Interviewer: The target is ribosomal RNA small subunit methyltransferase D from Pseudomonadota, and the site is a patch of helices and adjoining loops. The binder is a nanobody, numbered sequentially rather than by an antibody scheme.

Target: MARAEGGQLRIIGGCWRGRRLPVPAGAHPGLRPTPDRVRETLFNWVAPTIAGSRVLDAFAGTGALGFEAASRGAAEVLLIEQVPALAAGLRAAAAQLQATALQVICADSLHWLARGPAQPFDLVMLDPPFGQGLLAPALAALSAGWLTAGGVVYLELGVQERLPPLPVGWRLQRDKRAGQVRYVLVANDACTGRGQAR

Starting binder: QVQLAESGGGLVQAGGSLRLSCAASGRTFSLAIMGWFRQAPGKERDFVAGIILAVGYTYYADSVKGRFTITRDNYKNTLYLQMDSLKPEDTAVYYCKGNLKGYGGDEGNAVWGQGTLVTVSS

Modelled complex:
């Protein structure tokens, strides 16, 4: 079994299971791939809804989350990455996989979200660099129509960080820890609208 | 439902200043993002400045950064755009936009004001 040589991530499931993505070596402070165990757990949580969904990977980095979503059948995946070299690498990886459902946007994620939504997402994944205060403003922006009915938000944070205040009506669905990473799934309260209001 | 009403537009000389106001009424607690957009004759509507209300996070288009300042008065439910060092290229109809809390649709639950004309002359 080949070990990761400090530059590759493996896609865990879906149509690209076992394919490898490059991880940029060394020069990008704050770049960290989500551990395999954490990615497996996230995609088990969203397995009932991921196929055919519209997905945002708002702090794409290595692309581990966004590529996994596309591999598992998301109909559209947008990756936002503000570092041009990383964005170029993500585009090259998408071309290599012929990942036609996946689009890379080179932008600051909060700037992009603050413009307001044009079309909502079923899953938004927030995995910013730890400790930089980016989760609270991102969650606040997402309350402004960025999610479909039943849409969910995935967050990664360091175990020493506090979960930011959730938008009104949102609830914590999942909350787990793996080593120094805490990872959570939150949803708009409308996900509990079993009374057929819609 | 939320209504937005812009005011404060007019004619101003290049280098001058102007302050636009966007008064929000109705269910204003529903607003999560507000911003300013502008449309010059024959052009598409462009983003100018925005604010994520719960946290006060502001963002500006590169063309106005350093010259324009977005602020809000929560007690009056009013958004302001202070425009300094105005240029003829800033001539446009300025629109206030609000994005409402809740589920997204085609416009992400957006509401728009009627617009206010700003003309910058030499």
């Amino acid at each position: 079994m080949a070990r990761a040589e400090g530059g590759q991530l493996r896609i865990i499931g879906g149509c690209w299971r076992g394919r490898r993505l490059p991880v940029p070596a060394g020069a990008h402070p704050g770049l960290r791939p989500t551990p395999d165990r954490v990615r497996e757990t996230l995609f088990n949580w969203v397995a009932p809804t991921i196929a055919g969904s519209r997905v945002l990977d708002a702090f794409a980095g290595t692309g581990a989350l966004g590529f996994e979503a596309a591999s598992r059948g998301a109909a559209e995946v947008l990756l936002i990455e503000q570092v041009p070299a990383l964005a170029a690498g993500l585009r090259a990886a998408a071309a290599q996989l012929q990942a036609t459902a996946l689009q890379v946007i080179c932008a600051d994620s909060l700037h992009w979200l603050a413009r307001g939504p044009a079309q909502p997402f079923d899953l938004v994944m927030l995995d910013p660099p730890f400790g930089q205060g980016l989760l609270a403003p991102a969650l606040a922006a997402l309350s402004a129509g960025w999610l479909t009915a039943g849409g969910v938000v995935y967050l990664e944070l360091g175990v020493q960080e506090r979960l930011p205040p959730l938008p009104v009506g949102w609830r914590l669905q999942r909350d787990k820890r793996a080593g120094q990473v805490r990872y959570v799934l939150v949803a708009n309260d409308a996900c509990t609208g079993r009374g057929q209001a819609r | 439902q939320v209504q937005l009403a812009e005011s404060g537009g007019g004619l101003v000389q290049a280098g001058g200043s102007l302050r636009l106001s966007c008064a929000a009424s109705g269910r204003t607690f529903s607003l999560a993002i507000m911003g300013w957009f502008r449309q010059a004759p024959g052009k598409e509507r462009d983003f100018v400045a925005g604010i994520i209300l719960a946290v006060g996070y502001t963002y500006y288009a590169d063309s106005v950064k350093g010259r324009f300042t977005i602020t809000r008065d929560n007690y009056k439910n009013t958004l302001y755009l202070q425009m300094d060092s105005l240029k003829p290229e800033d001539t446009a109809v300025y629109y206030c936009k609000g994005n409402l809390k809740g589920y997204g649709g085609d416009e992400g639950n957006a509401v728009w004001g009627q617009g206010t004309l700003v003309t910058v002359s030499s």

Designer: Every structure and outcome we discuss comes from a prediction model, not a measurement. Each round makes one or more swaps in the template, meaning the best binder so far.

Interviewer: Binder Ile52, in CDR2, rests against target Ala114, Ala140 and Ala141. With Ile52Phe, does the binder become more or less sticky?

Designer: Far less sticky, the model predicts, so the template stays. No reliable binding arrangement emerges. The space among those alanines is probably too tight for a ring.

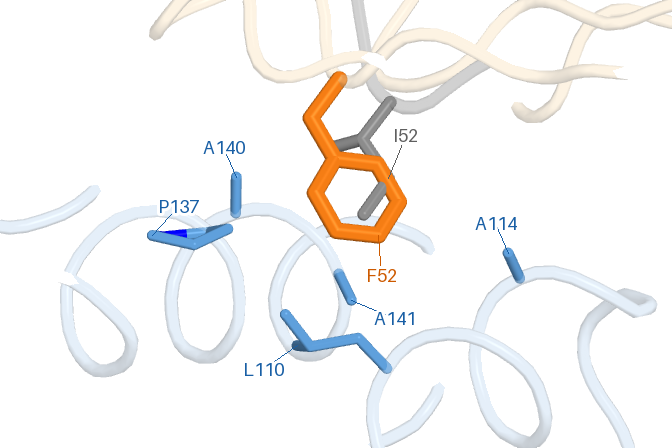
Ile52Phe, with the old side chain gray, the new one orange, and target residues including Ala114, Ala140 and Ala141 blue. The close-ups each come from a single predicted structure, whose polar contacts are dashed; the text follows the consensus of the predictions, so the two can differ.

Interviewer: Binder Val55 touches target Pro137, while Gly104 in CDR3 shares a backbone hydrogen bond with target Leu147. How does Val55Met with Gly104Tyr alter the interaction?

Designer: The predicted interaction is diminished, and neither swap is kept. Met55 still meets Pro137. Tyr104 contacts target Pro117, Ala118, Pro120 and Gly145, bonding to the Ala118 backbone instead of Leu147. Binder Tyr57 also loses its hydrogen bond to target His111, so the losses may outweigh the new packing.

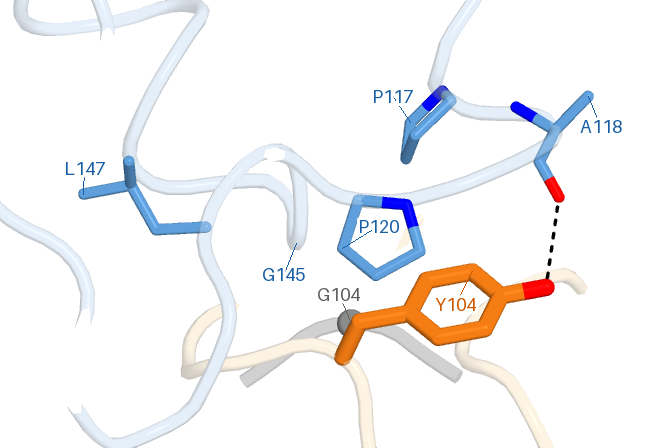
Gly104Tyr with target Pro117, Ala118, Pro120, Gly145 and Leu147.

Interviewer: Gly104 has that Leu147 bond, and binder Asp106 grazes target Ala118 and Gln119. Would ordering Gly104Ser with Asp106Pro give me a better binder?

Designer: No, a worse one is expected. Ser104 bonds to the backbones of target Leu147 and Ala149, and Pro106 only brushes Ala118. Meanwhile, binder Gly102 and Tyr103 lose hydrogen bonds to target Gly145 and Ala190, respectively. The pair may distort CDR3, and we leave it out.

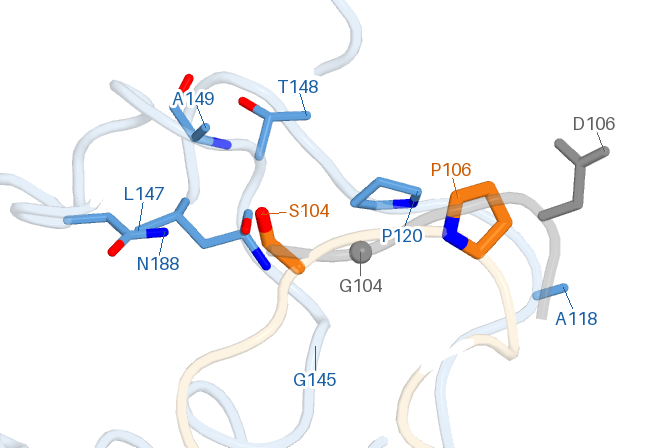
Gly104Ser and Asp106Pro with target Ala118, Leu147, Thr148 and Ala149.

Interviewer: Binder Tyr59 leans on target His111, and Asn99 on target Pro117 and Ala144. What happens to affinity with Tyr59His and Asn99Asp?

Designer: Predicted affinity rises, and this becomes the template. His59 contacts target His111, Trp112, Ala114 and Arg115, with a hydrogen bond to Arg115. Asp99 keeps Pro117, whose backbone gains a bond from binder Lys97. The smaller polar ring may fit the helix better, though the credit can't be divided between the swaps.

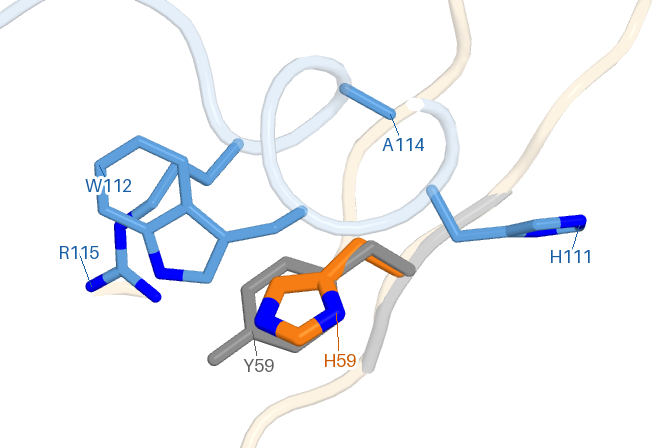
Tyr59His with target His111, Trp112, Ala114 and Arg115, the old binder overlaid on the new pose.

Interviewer: Binder Tyr57 lies against target Leu110 and His111, and Gly104 still bonds to Leu147. Is binding preserved, improved or reduced following Tyr57Thr and Gly104Asn?

Designer: Sharply reduced in the prediction, so both are dropped. The model cannot place the binder with confidence, which leaves no contacts to explain why.

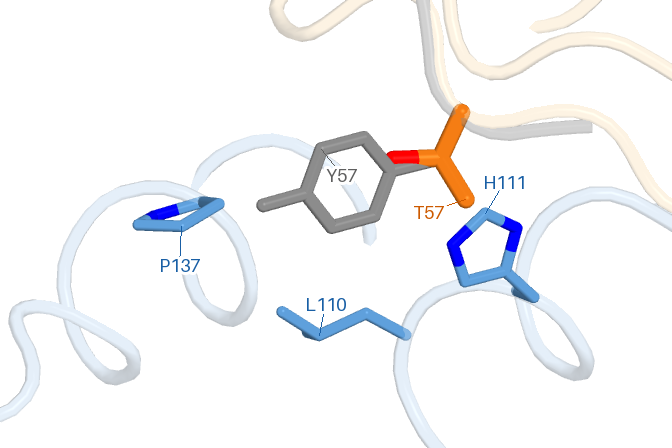
Tyr57Thr overlaid on the earlier pose, with target Leu110, His111 and Pro137.

Interviewer: Tyr57 has those same partners, and binder Gly102 bonds backbone to backbone with target Ser143 and Gly145. Do Tyr57Ser and Gly102Arg change the stickiness?

Designer: It is modelled as about equally sticky, and the template stands. The binder shifts, with Ser57 retaining both partners and Arg102 reaching target Val168 and Ala190 and bonding to Asn188. Those gains may offset lost contacts, including the Leu147 bond.

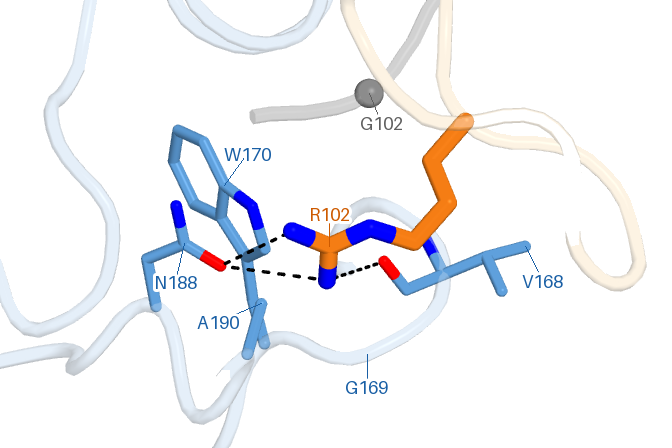
Gly102Arg with target Val168, Asn188 and Ala190, the old binder overlaid on the new pose.

Interviewer: Binder Tyr103 contacts target Thr148, Ala149 and Asn188, bonding to the Asn188 backbone. How does Tyr103Ser alter the interaction?

Designer: It leaves the computed interaction essentially unaltered, and we keep tyrosine. Ser103 touches only target Ala190, and Gly104 loses its Leu147 bond. Apparently the ring contributes less than its contacts suggest.

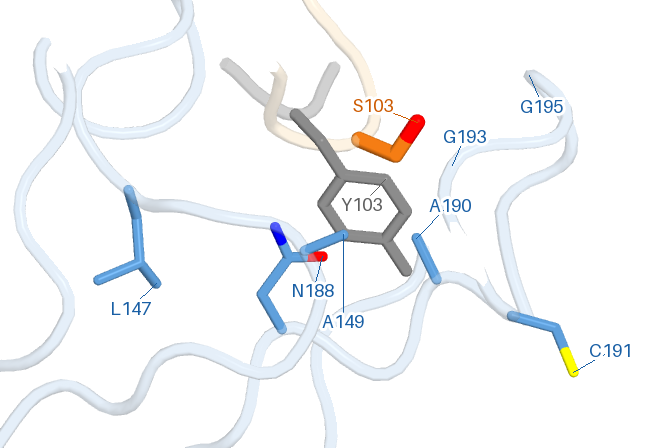
Tyr103Ser with target Ala149, Asn188 and Ala190.

Interviewer: Binder Ile52 now sits against target Leu113, Ala114 and Ala141, and Val55 against Pro137. Would Ile52Thr with Val55Ile give me a better binder?

Designer: No, a worse one by prediction, so neither stays. Ile55 keeps Pro137, but Thr52 holds only Ala114, and the Leu147 bond goes. A smaller, polar residue probably fills this greasy patch poorly, though Ile55 may share the blame.

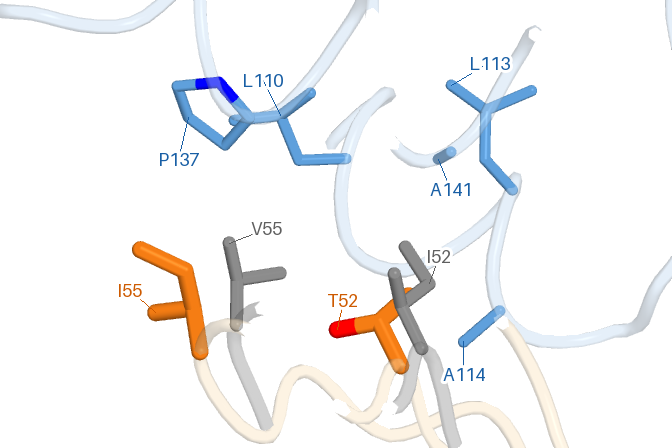
Ile52Thr and Val55Ile with target Leu113, Ala114, Pro137 and Ala141.

Interviewer: What happens to affinity with Gly104Asn alone, given the glycine's bond to target Leu147?

Designer: Predicted affinity holds about steady, and the template is unchanged. Asn104 finds no lasting partner, so that bond looks dispensable. The earlier loss with Tyr57Thr therefore likely comes from the threonine or the combination.

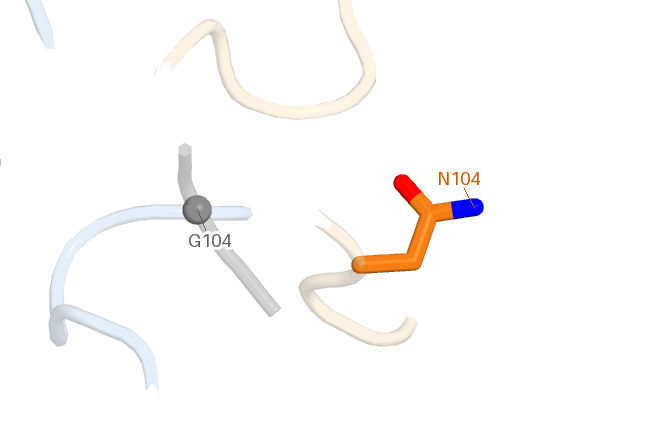
Gly104Asn, the old binder overlaid on the new pose, with no target residue near enough to draw.

Interviewer: Binder Val55 touches just target Pro137. Is binding preserved, improved or reduced following Val55Tyr?

Designer: Improved, the model says, and Tyr55 joins the template. It covers target Pro137 and Ala140, while binder Tyr57 gains Pro137 and Ile33 gains target Ala141. Aromatic rings often stack well on proline, and this broader cover likely helps, even as the Leu147 bond disappears.

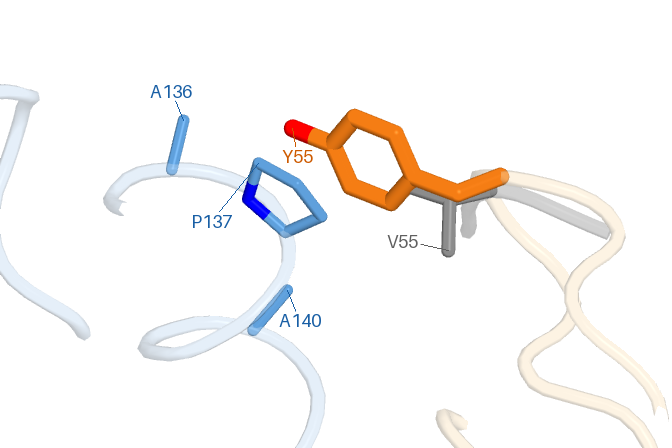
Val55Tyr with target Ala136, Pro137 and Ala140.

Interviewer: Binder His59 nestles among target His111, Trp112, Ala114 and Arg115, bonding to the arginine. Gly104 now only skims target Ala149, Asn188 and Cys191. With His59Arg and Gly104Gln, is the binder more or less sticky?

Designer: Much less sticky as modelled, so we discard both. The binder moves, Arg59 has no stable contact, and Gln104 ends up against Arg115. A long, positive side chain may be repelled by that target arginine, although this round doesn't isolate it.

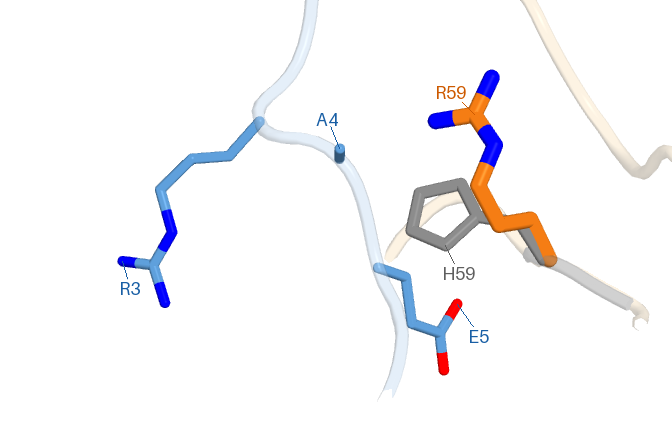
His59Arg with target Arg3, Ala4 and Glu5, the old binder overlaid on the new pose.

Interviewer: Binder Lys101 grazes target Ser143, and Gly108, also in CDR3, has no regular target partner. How do Lys101Arg and Gly108Pro alter the interaction?

Designer: The predicted interaction is enhanced, and both enter the template. Arg101 settles against Ser143, while Pro108 makes no consistent contact. Arginine's broad tip may pack better, or proline may steady the loop, or both.

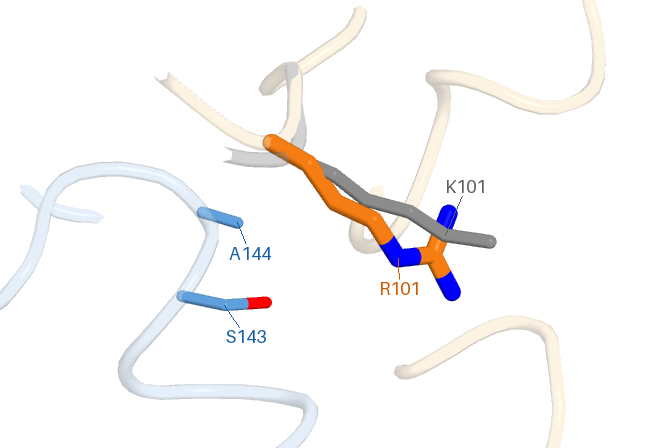
Lys101Arg with target Ser143 and Ala144.

Interviewer: Binder Tyr55 spans target Pro137 and Ala140. Would ordering Tyr55Ile give me a better binder?

Designer: No, a far worse one is predicted, so tyrosine remains. Ile55 touches Pro137 but misses Ala140, and binder Ile33 and Tyr57 lose the contacts they gained with Tyr55. This suggests the position needs the ring's reach as well as hydrophobicity.

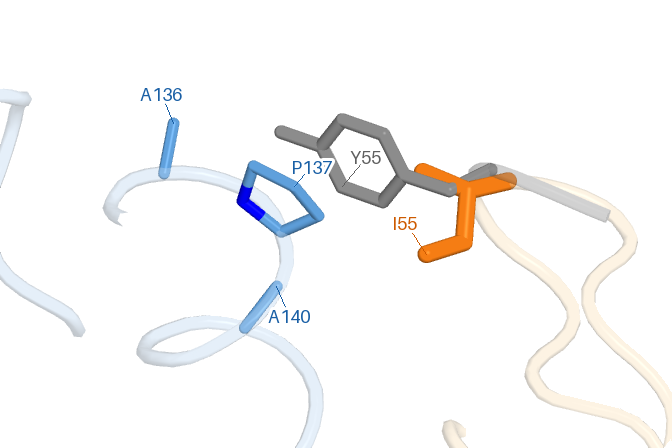
Tyr55Ile with target Ala136, Pro137 and Ala140.

Interviewer: Binder Ala32, in CDR1, lightly brushes target Ala140 and Ala144, as Gly104 does target Ala149 and Ala190. What happens to affinity with Ala32Met and Gly104Arg?

Designer: Computed affinity holds roughly steady, and neither is adopted. Met32 presses on Ala140 and Ala144, Arg104 has no settled partner, and binder Tyr103 gains bonds to the backbones of target Leu147 and Thr148. The contacts don't explain the lack of benefit.

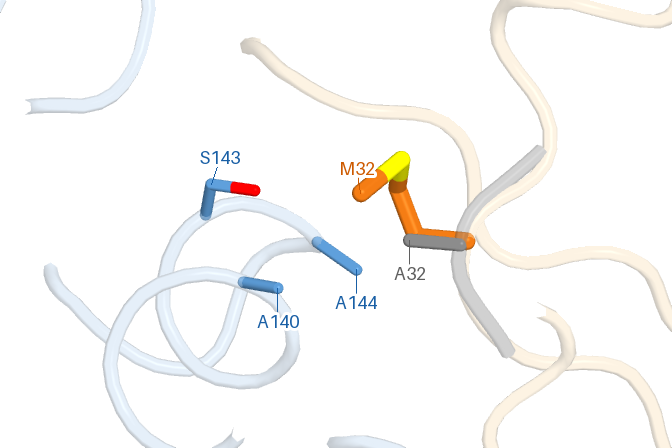
Ala32Met with target Ala140, Ser143 and Ala144.

Interviewer: Binder Gly50 just reaches target Ala114, and Asp99 rests on target Pro117. Is binding preserved, improved or reduced following Gly50Ser and Asp99Gly?

Designer: Greatly reduced in the model, so the template stays. Ser50 bonds to the Ala114 backbone, but Gly99 gives up Pro117. The binder shifts, separating its Ile33, Phe47 and His59 from target Gly116, Arg115 and His111, respectively. Crowding at 50 or lost support at 99 could be responsible.

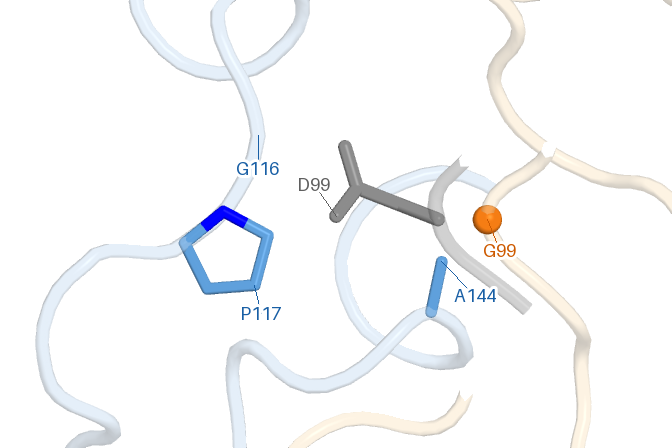
Asp99Gly with target Gly116, Pro117 and Ala144.

Interviewer: Binder Arg101 lies against target Ser143, and Gly102 shares a backbone hydrogen bond with it. Do Arg101Gln and Gly102His change the stickiness?

Designer: Yes, the binder is predicted to be far less sticky, and neither is kept. His102 preserves the bond, but Gln101 hardly reaches Ser143 and the pose changes. Weaker packing at 101 may matter. Bulk at 102 is an uncertain explanation, since arginine is tolerated there alongside Ser57.

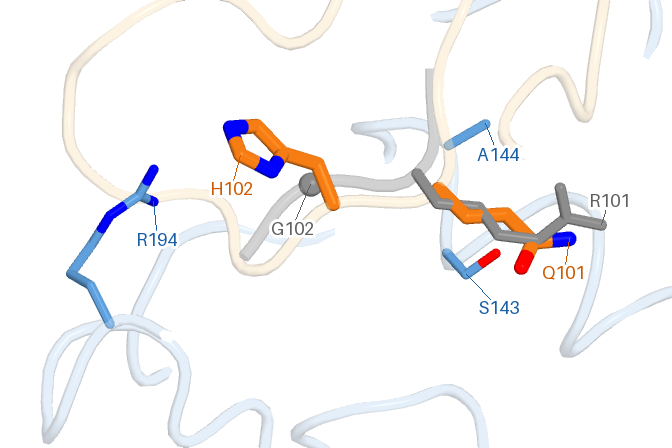
Arg101Gln and Gly102His with target Ser143, Ala144 and Arg194.

Interviewer: Binder Gly50 skims target Ala114, while Tyr57 contacts target Leu110, His111 and Pro137. How do Gly50Asn and Tyr57Gln alter the interaction?

Designer: The modelled interaction is severely diminished, and both are rejected. There is no trustworthy pose to inspect. Asparagine may crowd the helix, or glutamine may fail to replace the ring's packing.

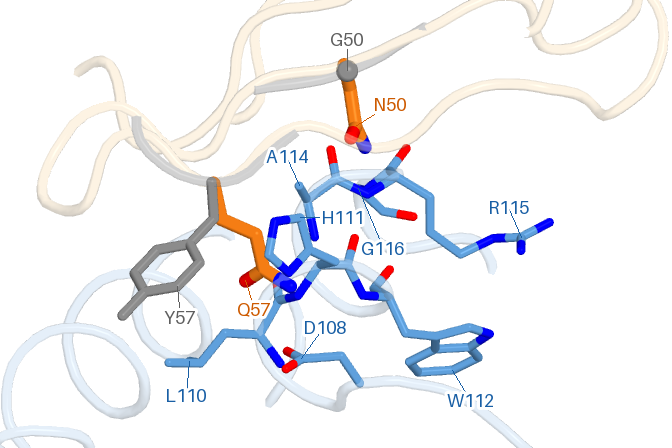
Gly50Asn and Tyr57Gln overlaid on the earlier pose, with target Leu110, His111 and Ala114.

Interviewer: Which design comes out best overall?

Designer: The one carrying Val55Tyr, Tyr59His, Asn99Asp, Lys101Arg and Gly108Pro. It is predicted to bind far better than the start, with a confidently modelled interface.

Its sequence: QVQLAESGGGLVQAGGSLRLSCAASGRTFSLAIMGWFRQAPGKERDFVAGIILAYGYTHYADSVKGRFTITRDNYKNTLYLQMDSLKPEDTAVYYCKGDLRGYGGDEPNAVWGQGTLVTVSS

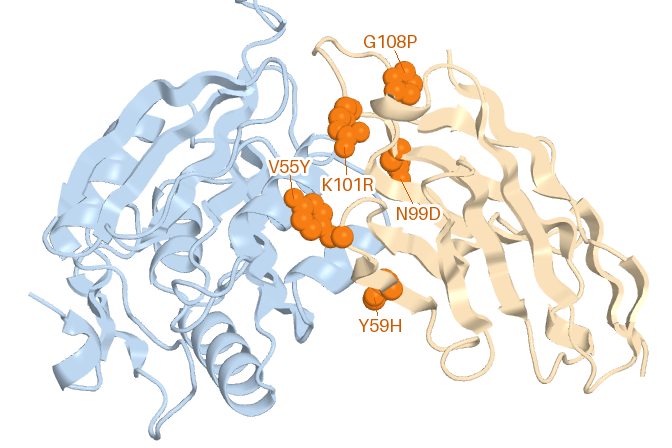
The whole final complex, target pale blue and binder pale orange, with side chains that differ from the start as orange spheres.

Interviewer: What does this target want from a binder?

Designer: The predictions favor a CDR2 that closely fits the alanine-rich helices. The clearest preferences are Tyr55, laying a ring over target Pro137 and Ala140, and a medium hydrophobic side chain, Ile52, against target Ala114 and Ala141. Binder Ile33, Tyr57 and framework Phe47 extend that packing.

On evidence from paired swaps, they also favor a compact polar His59 bonding to target Arg115, Asp99 beside target Pro117, Arg101 on target Ser143, and Pro108 within CDR3. Binder Lys97 and Gly102 add hydrogen bonds to the target backbone.

They disfavor phenylalanine at binder position 52 and isoleucine at 55. Less certainly, they warn against threonine at 52 or 57, arginine at 59, replacing Gly50, or giving up Asp99 or Arg101. Extra contacts from positions 32, 103 and 104 bring no clear predicted gain.